# Designing a nanobody against the phosphocarrier protein HPr

The target is the phosphocarrier protein HPr from Aquisphaera.

Target sequence: METRVDADAECPAPVARREVTIVNAYGLHMRPSTRFVKLAGTFRSDVWVDFRGARANGKSLLEMTCLGAEHGTSLEIEAKGPDAEQAVAALAELVAAGFHMDDENS

Starting nanobody, numbered sequentially rather than by an antibody scheme: QVQLAESGGGLVQPGGSLRLSCSASGGTSSIFAMGWYRQAPGKQRELVASIFNLERDFTNYADSVKGRFTISRDNVEKRVYLEMNNLKPEDTAVYYCNADADFVDYWGQGTQVTVSS

All structures here are computed, so every effect on binding is a prediction and not a measurement.

## The CDR2 and CDR1 loops

Problem: What happens when the binder's CDR2 takes a swap of D to Y at position 57?

Solution: The swap is predicted to be neutral. Neither aspartate nor the larger tyrosine keeps in touch with the target. Nearby, binder N53 gains a backbone hydrogen bond to target H100 and binder L54 settles against target E93, but these bring no overall gain. The starting design stays.

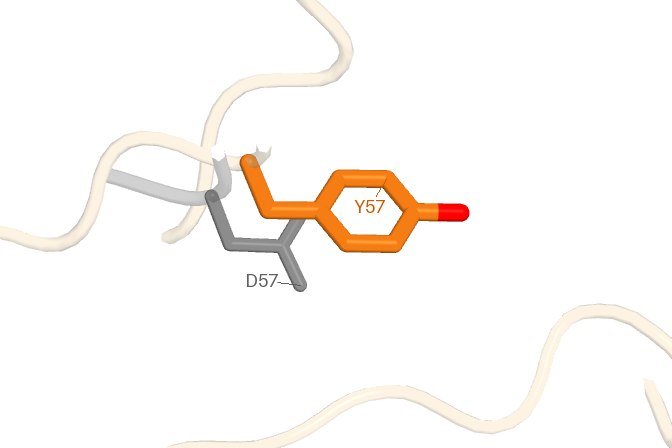
D to Y at position 57, with the old side chain gray and the new one orange; target residues, blue in other close-ups, are too distant to be drawn. In every panel, a dashed line is a polar contact in that particular model; only those that persist from model to model count as bonds in the text.

Problem: How does the design respond to L to R at position 54, also in CDR2?

Solution: This mutant is predicted to be strongly deleterious and is dropped. L54 rests against target A90, whereas the arginine mutant cannot be placed reliably on the target. A long, charged side chain may be a poor match for this partly hydrophobic helix surface.

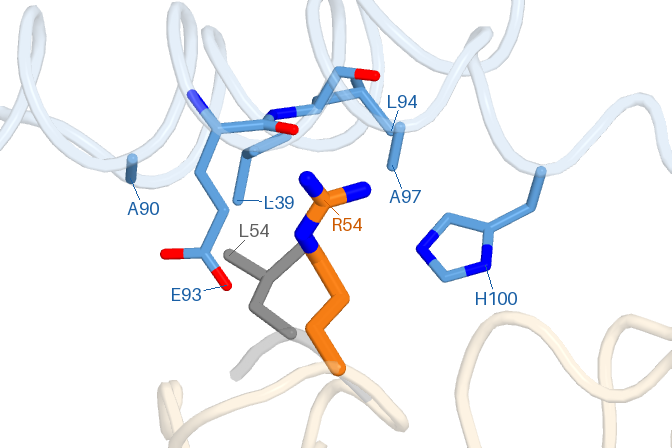
L to R at position 54, overlaid on the earlier design's pose near target L39, A90, E93 and L94.

Problem: What does S to R at position 30 do in CDR1?

Solution: It is predicted to stabilize the complex. The serine only grazes target D102, while the arginine forms a salt bridge with it and lies against target H100. Its length and positive charge appear to suit this acidic target loop. The mutant with R30 becomes the best design so far.

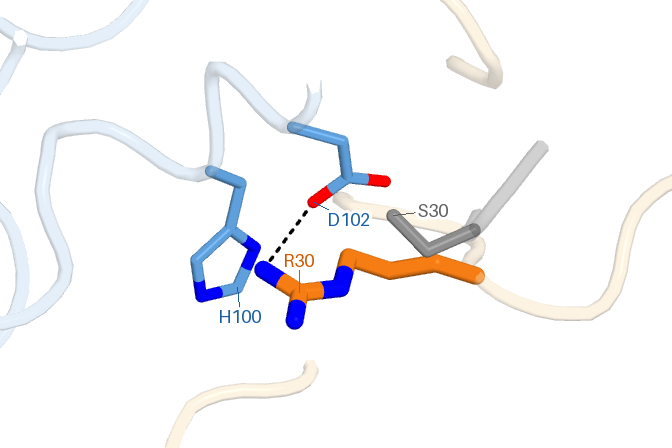
S to R at position 30, beside target H100 and D102.

Problem: With R30 in place, what is the effect of D to Y at position 57?

Solution: The modelled interface deteriorates, so D57 stays. Again neither side chain makes a lasting contact with the target, and the contacts do not explain the decline.

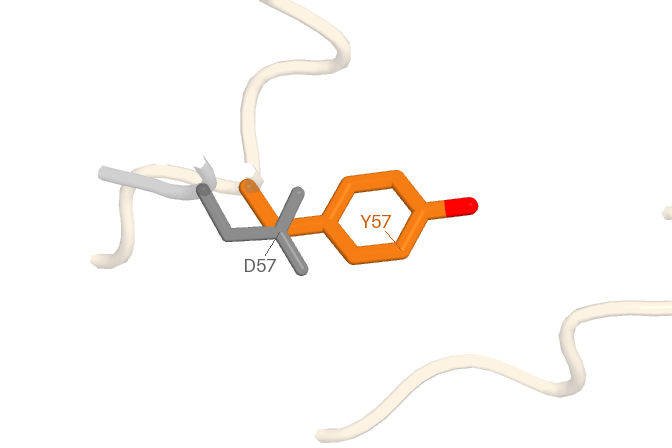
D to Y at position 57, with no target residue near enough to be drawn.

## CDR3 and its neighbouring loops

Problem: How does D to E at position 100, in the binder's CDR3, affect the complex?

Solution: The swap is predicted to destabilize it and is not kept. The aspartate forms a salt bridge with target K38. Glutamate, one methylene longer, pairs with target R35 instead and merely leans on K38. The binder's framework gains contacts with target T42 and R44, but binder R30 leaves target H100, binder L54 leaves target A90, and binder R56 loses its salt bridge to target E93. The extra length seems to shift the whole binder, even though the charge is conserved.

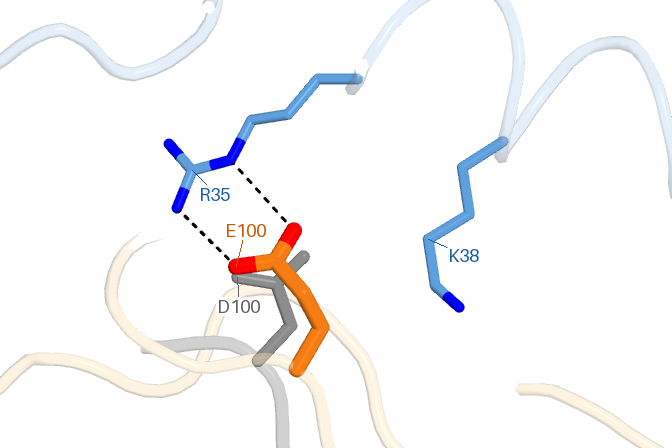
D to E at position 100, with target R35 and K38.

Problem: What follows from pairing R to K at position 30 in CDR1 with F to L at position 103 in CDR3?

Solution: The pair is predicted to be highly deleterious, and both swaps are discarded. Lysine hardly reaches target D102, giving up the arginine's salt bridge and its contact with target H100. Leucine still touches target R31, R35 and M101, as phenylalanine does. The visible loss is at position 30, although the effects of the two swaps cannot be separated.

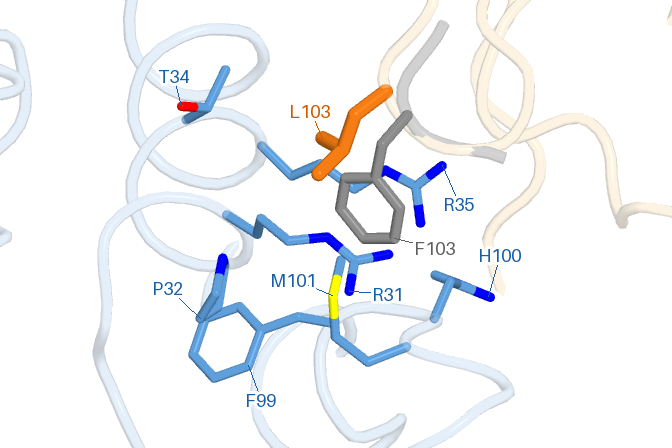
F to L at position 103, among target R31, T34, R35 and M101.

Problem: What if CDR2 takes both N to S at position 53 and L to E at position 54?

Solution: The modelled interface deteriorates sharply, leaving the best design so far unchanged. In that design, N53 brushes target H100 and L54 lies against target A90, E93 and L94. The mutant has no dependable docking arrangement. Glutamate could be repelled by target E93 while also sacrificing hydrophobic contact, but the serine may contribute too.

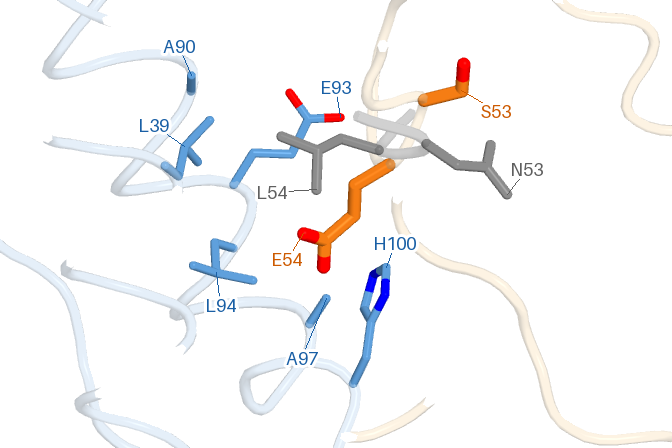
N to S at position 53 and L to E at position 54, overlaid on the earlier pose near target A90, E93, L94 and H100.

Problem: How does F to R at position 103 fare in CDR3?

Solution: It is predicted to be neutral, and the phenylalanine stays. The ring lies against target R31, R35 and M101. Arginine keeps the M101 contact, makes a backbone hydrogen bond to R31 and forms salt bridges with target D103 and E104. Elsewhere, binder D100 gains contacts with target R31 and R35, binder L54 moves from target A90 to L39, and binder R56 lets go of target E93. The gains and losses plausibly cancel.

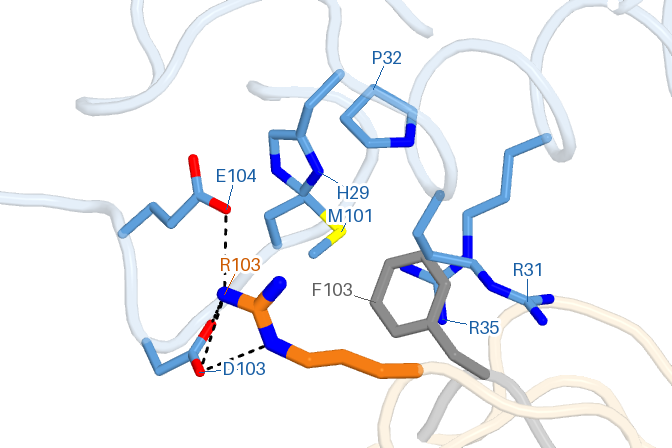
F to R at position 103, with target R31, R35, M101, D103 and E104.

## Around the target helix bearing K38 and T42, and the acidic loop

Problem: What comes of combining S to P at position 50 with D to Y at position 57, both in CDR2?

Solution: The combination is predicted to be beneficial. Proline sits against target T42, which the serine only skims. Tyrosine now lies on target L39 and F43 and hydrogen bonds to T42, a fitting role for an aromatic ring with a hydroxyl. Binder L54 shifts from target A90 to L39, binder F58 also leaves A90, binder N53 meets target H100, and binder N60 trades packing for a hydrogen bond to the backbone of target T42.

Because the tyrosine alone is predicted to be deleterious in this same background, the proline may shape the loop so that the ring can reach the target. Both swaps join R30 in the best design so far.

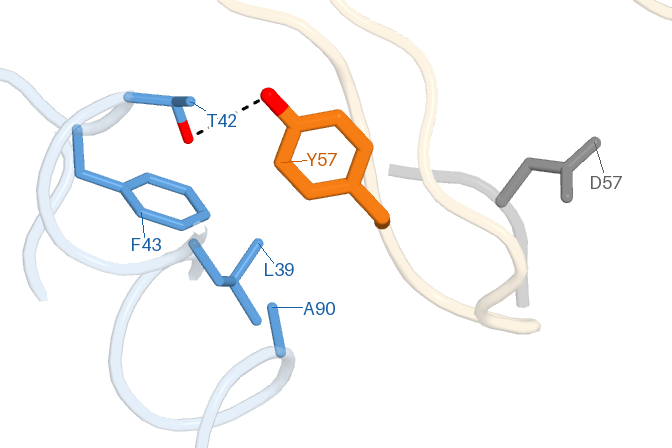
D to Y at position 57, with the old binder overlaid on the new pose beside target L39, T42, F43 and A90.

Problem: In this background, what does D to E at position 100 do?

Solution: The swap is again predicted to be deleterious and is set aside. Aspartate rests against target K38 and pairs with its charge, while glutamate bridges to both K38 and R35. However, binder F52 loses target K38, binder Y57 loses target L39, and binder N53 exchanges packing for a backbone hydrogen bond at target H100. As before, the longer acid seems to disturb the fit elsewhere.

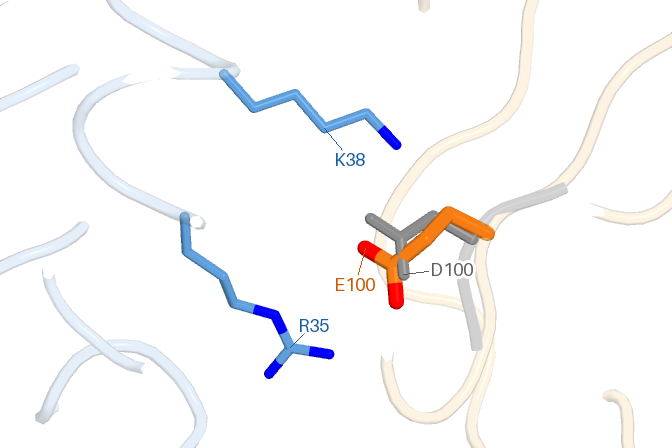
D to E at position 100, next to target R35 and K38.

Problem: What is the result of R to Q at position 30 in CDR1 together with F to S at position 58 in CDR2?

Solution: Together they are predicted to destabilize the complex severely, and neither is kept. Beforehand, R30 touches target H100 and pairs with target D102, while F58 has only a glancing contact with target F43. The mutant's position on the target is too uncertain to read contacts from. Losing the positive charge is a plausible cause, though removing the aromatic ring could also unsettle CDR2.

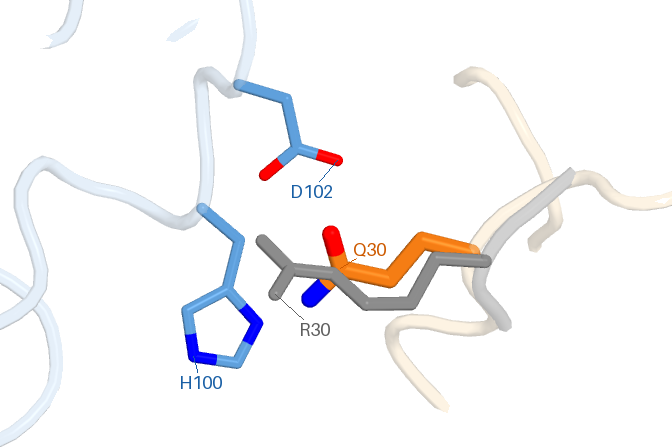
R to Q at position 30, overlaid on the earlier pose near target H100 and D102.

Problem: What happens with D to V at position 105, in CDR3?

Solution: This mutant is predicted to be strongly deleterious, so D105 remains. The aspartate forms a salt bridge with target K38, and with valine no trustworthy binding arrangement emerges. Valine cannot pair with lysine, which suggests that the charge matters, although its branched shape might also alter the loop.

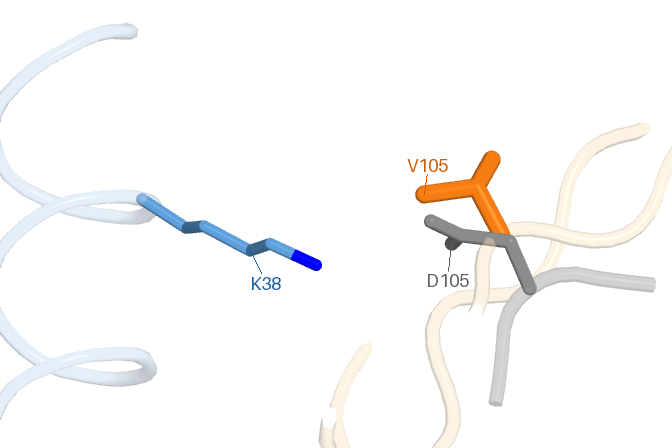
D to V at position 105, with target K38.

Problem: How does the binder take P to T at position 50 in CDR2?

Solution: The modelled interface deteriorates greatly, and the swap is dropped. Threonine does not hold the proline's contact with target T42. The losses spread along the loop, as binder F52, N53 and L54 part from target K38, H100 and L39, respectively. This fits the idea that proline's constrained backbone positions its neighbours.

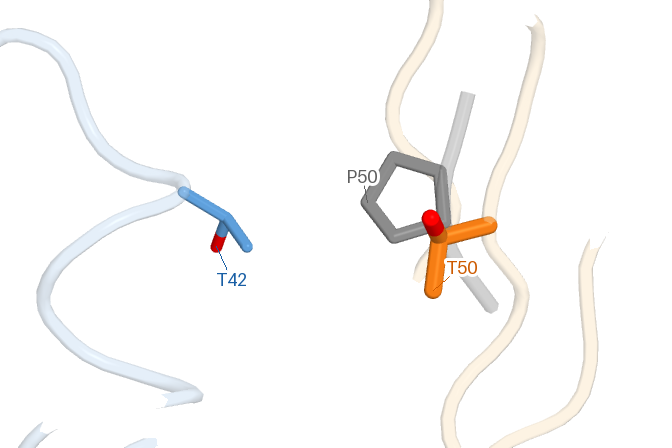
P to T at position 50, with target T42.

Problem: And what about P to V at position 50?

Solution: Valine is predicted to be deleterious, though less so than threonine. It keeps the contact with target T42, and binder F58 and D63 pick up target A90 and R44, respectively. Yet binder L54 and Y57 both leave target L39, and binder N53 leaves target H100. A small nonpolar side chain apparently replaces proline's local contact without reproducing its effect on the loop. P50 stays.

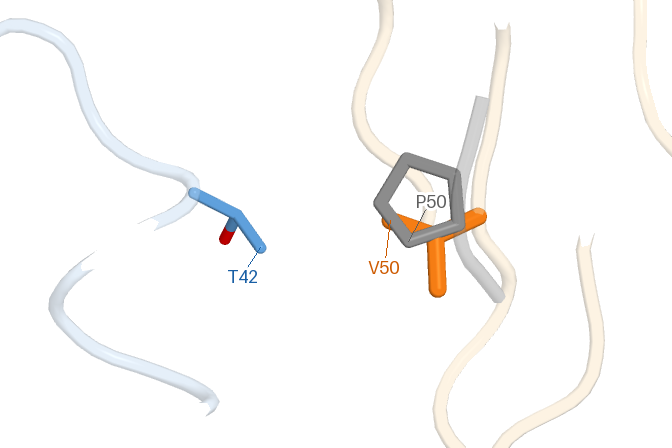
P to V at position 50, beside target T42.

## The target surface from L39 across to E93

Problem: What do L to I at position 54 in CDR2 and F to L at position 103 in CDR3 do together?

Solution: They are predicted to destabilize the complex greatly and are not carried forward. L54 touches target L39, E93 and L94, whereas isoleucine touches L94 and H100. Leucine at binder position 103 meets target T34 in place of R31, R35 and M101. Binder N60 gains target F43, but binder R30 loses its salt bridge with target D102. Both swaps preserve hydrophobic character, so shape probably matters, though neither can be singled out.

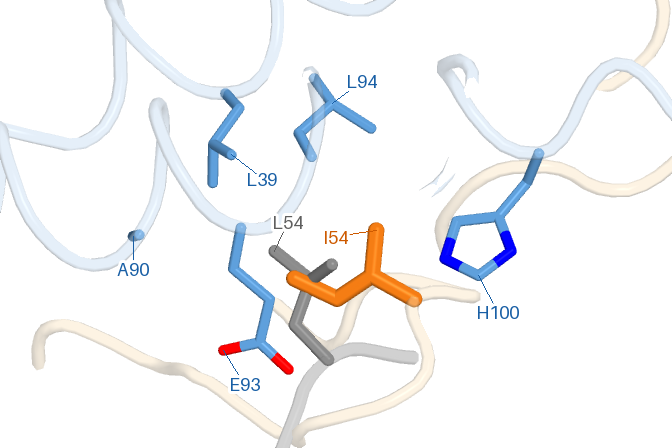
L to I at position 54, among target L39, E93, L94 and H100.

Problem: How does CDR2 respond to F to V at position 52 plus Y to V at position 57?

Solution: The double mutant is predicted to be highly deleterious, and both aromatic residues stay. V52 retains target L39 and T42 but misses K38. V57 keeps none of the tyrosine's contacts with target L39, F43 and T42. Binder F58 moves onto that patch, while binder L54 loses target E93 and L94 and binder N53 loses target H100. The valines are probably too short to cover this surface without the loop rearranging, but the share of each is unknown.

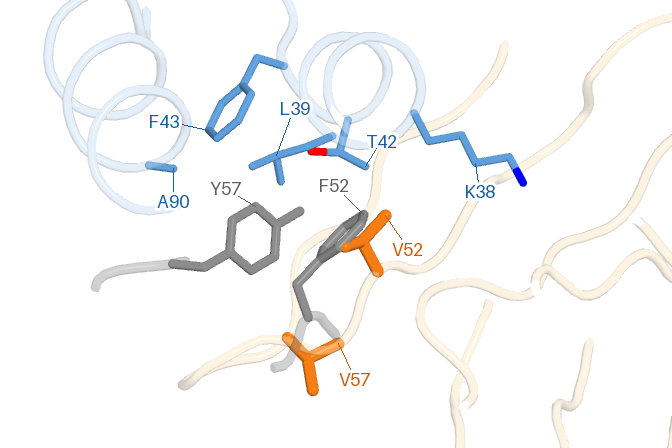
F to V at position 52 and Y to V at position 57, with target K38, L39, T42 and F43.

Problem: What is the effect of L to F at position 54 with R to L at position 56, both in CDR2?

Solution: The modelled interface deteriorates, and the pair is set aside. Phenylalanine keeps target L39 and L94 but exchanges E93 for H100. L56 lacks the backbone hydrogen bond that R56 makes to target E93, and binder E55 loses its own bond there too. Binder N53 and Y57 lose some packing, while binder F58 and N60 gain some. Either swap could be drawing the loop away from target E93.

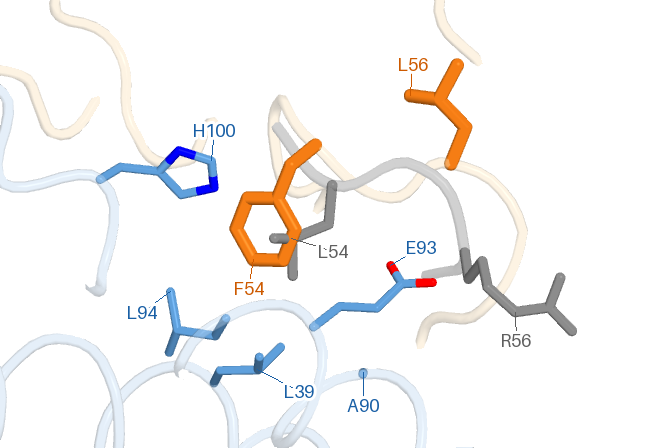
L to F at position 54 and R to L at position 56, near target L39, E93, L94 and H100.

Problem: What does R to S at position 56 do on its own?

Solution: The modelled interface improves. Serine keeps the backbone hydrogen bond to target E93, adds another hydrogen bond to that residue and fits against target A89. Binder F32 gains target K38, while binder N53 loses target H100. A small hydroxyl side chain seems to suit this spot better than a long, flexible arginine, despite the acidic partner. The swap is kept.

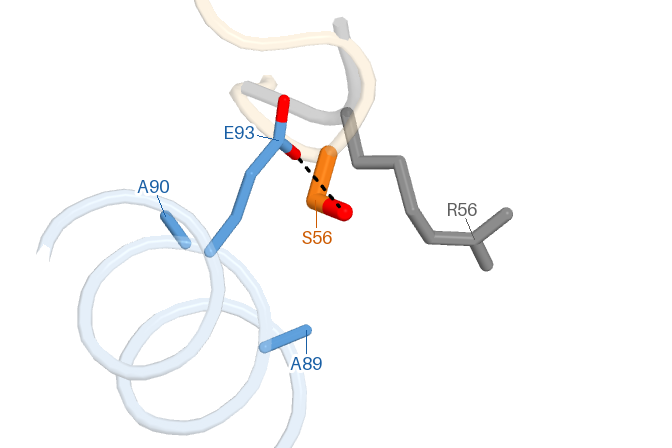
R to S at position 56, with target A89, A90 and E93.

## The interface as a whole

The overall best design carries S to R at position 30, S to P at position 50, R to S at position 56 and D to Y at position 57. Its interface is modelled with confidence and is predicted to be far better than that of the starting nanobody.

Final sequence: QVQLAESGGGLVQPGGSLRLSCSASGGTSRIFAMGWYRQAPGKQRELVAPIFNLESYFTNYADSVKGRFTISRDNVEKRVYLEMNNLKPEDTAVYYCNADADFVDYWGQGTQVTVSS

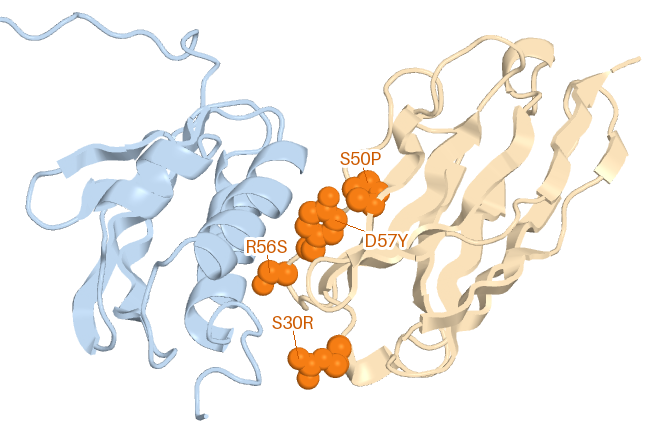
The whole final complex, with the target pale blue, the binder pale orange and the side chains that differ from the start as orange spheres.

The predictions favor a binder that covers the target's helices with well-fitted hydrophobic side chains. Binder F52 and Y57 lay aromatic rings over target K38, L39, T42 and F43, and binder L54 spans target L39, E93 and L94. Binder F32, which is never varied, covers target R35, K38, L94 and H100. Proline is preferred at binder position 50, probably for loop shape, and serine at position 56, where it hydrogen bonds to target E93.

Around this core, the predictions favor complementary charges of suitable length. Binder R30 reaches the acidic loop, pairing with target D102 in earlier models and D103 in the final one. Binder D100 pairs with target K38. Aspartate is also preferred to valine at binder position 105, although its salt bridge is not among the final contacts. Binder position 103 accepts phenylalanine or arginine about equally in the background tested.

The swaps to avoid in the binder, by these predictions, are arginine at 54, glutamate at 100, valine at 105, and threonine or valine at 50. Double mutants also caution, less specifically, against replacing R30, reshaping L54 or shrinking the aromatic residues at 52, 57, 58 and 103. An added salt bridge is not enough in itself: the predictions favor new contacts that leave CDR2 seated on target L39, T42 and E93.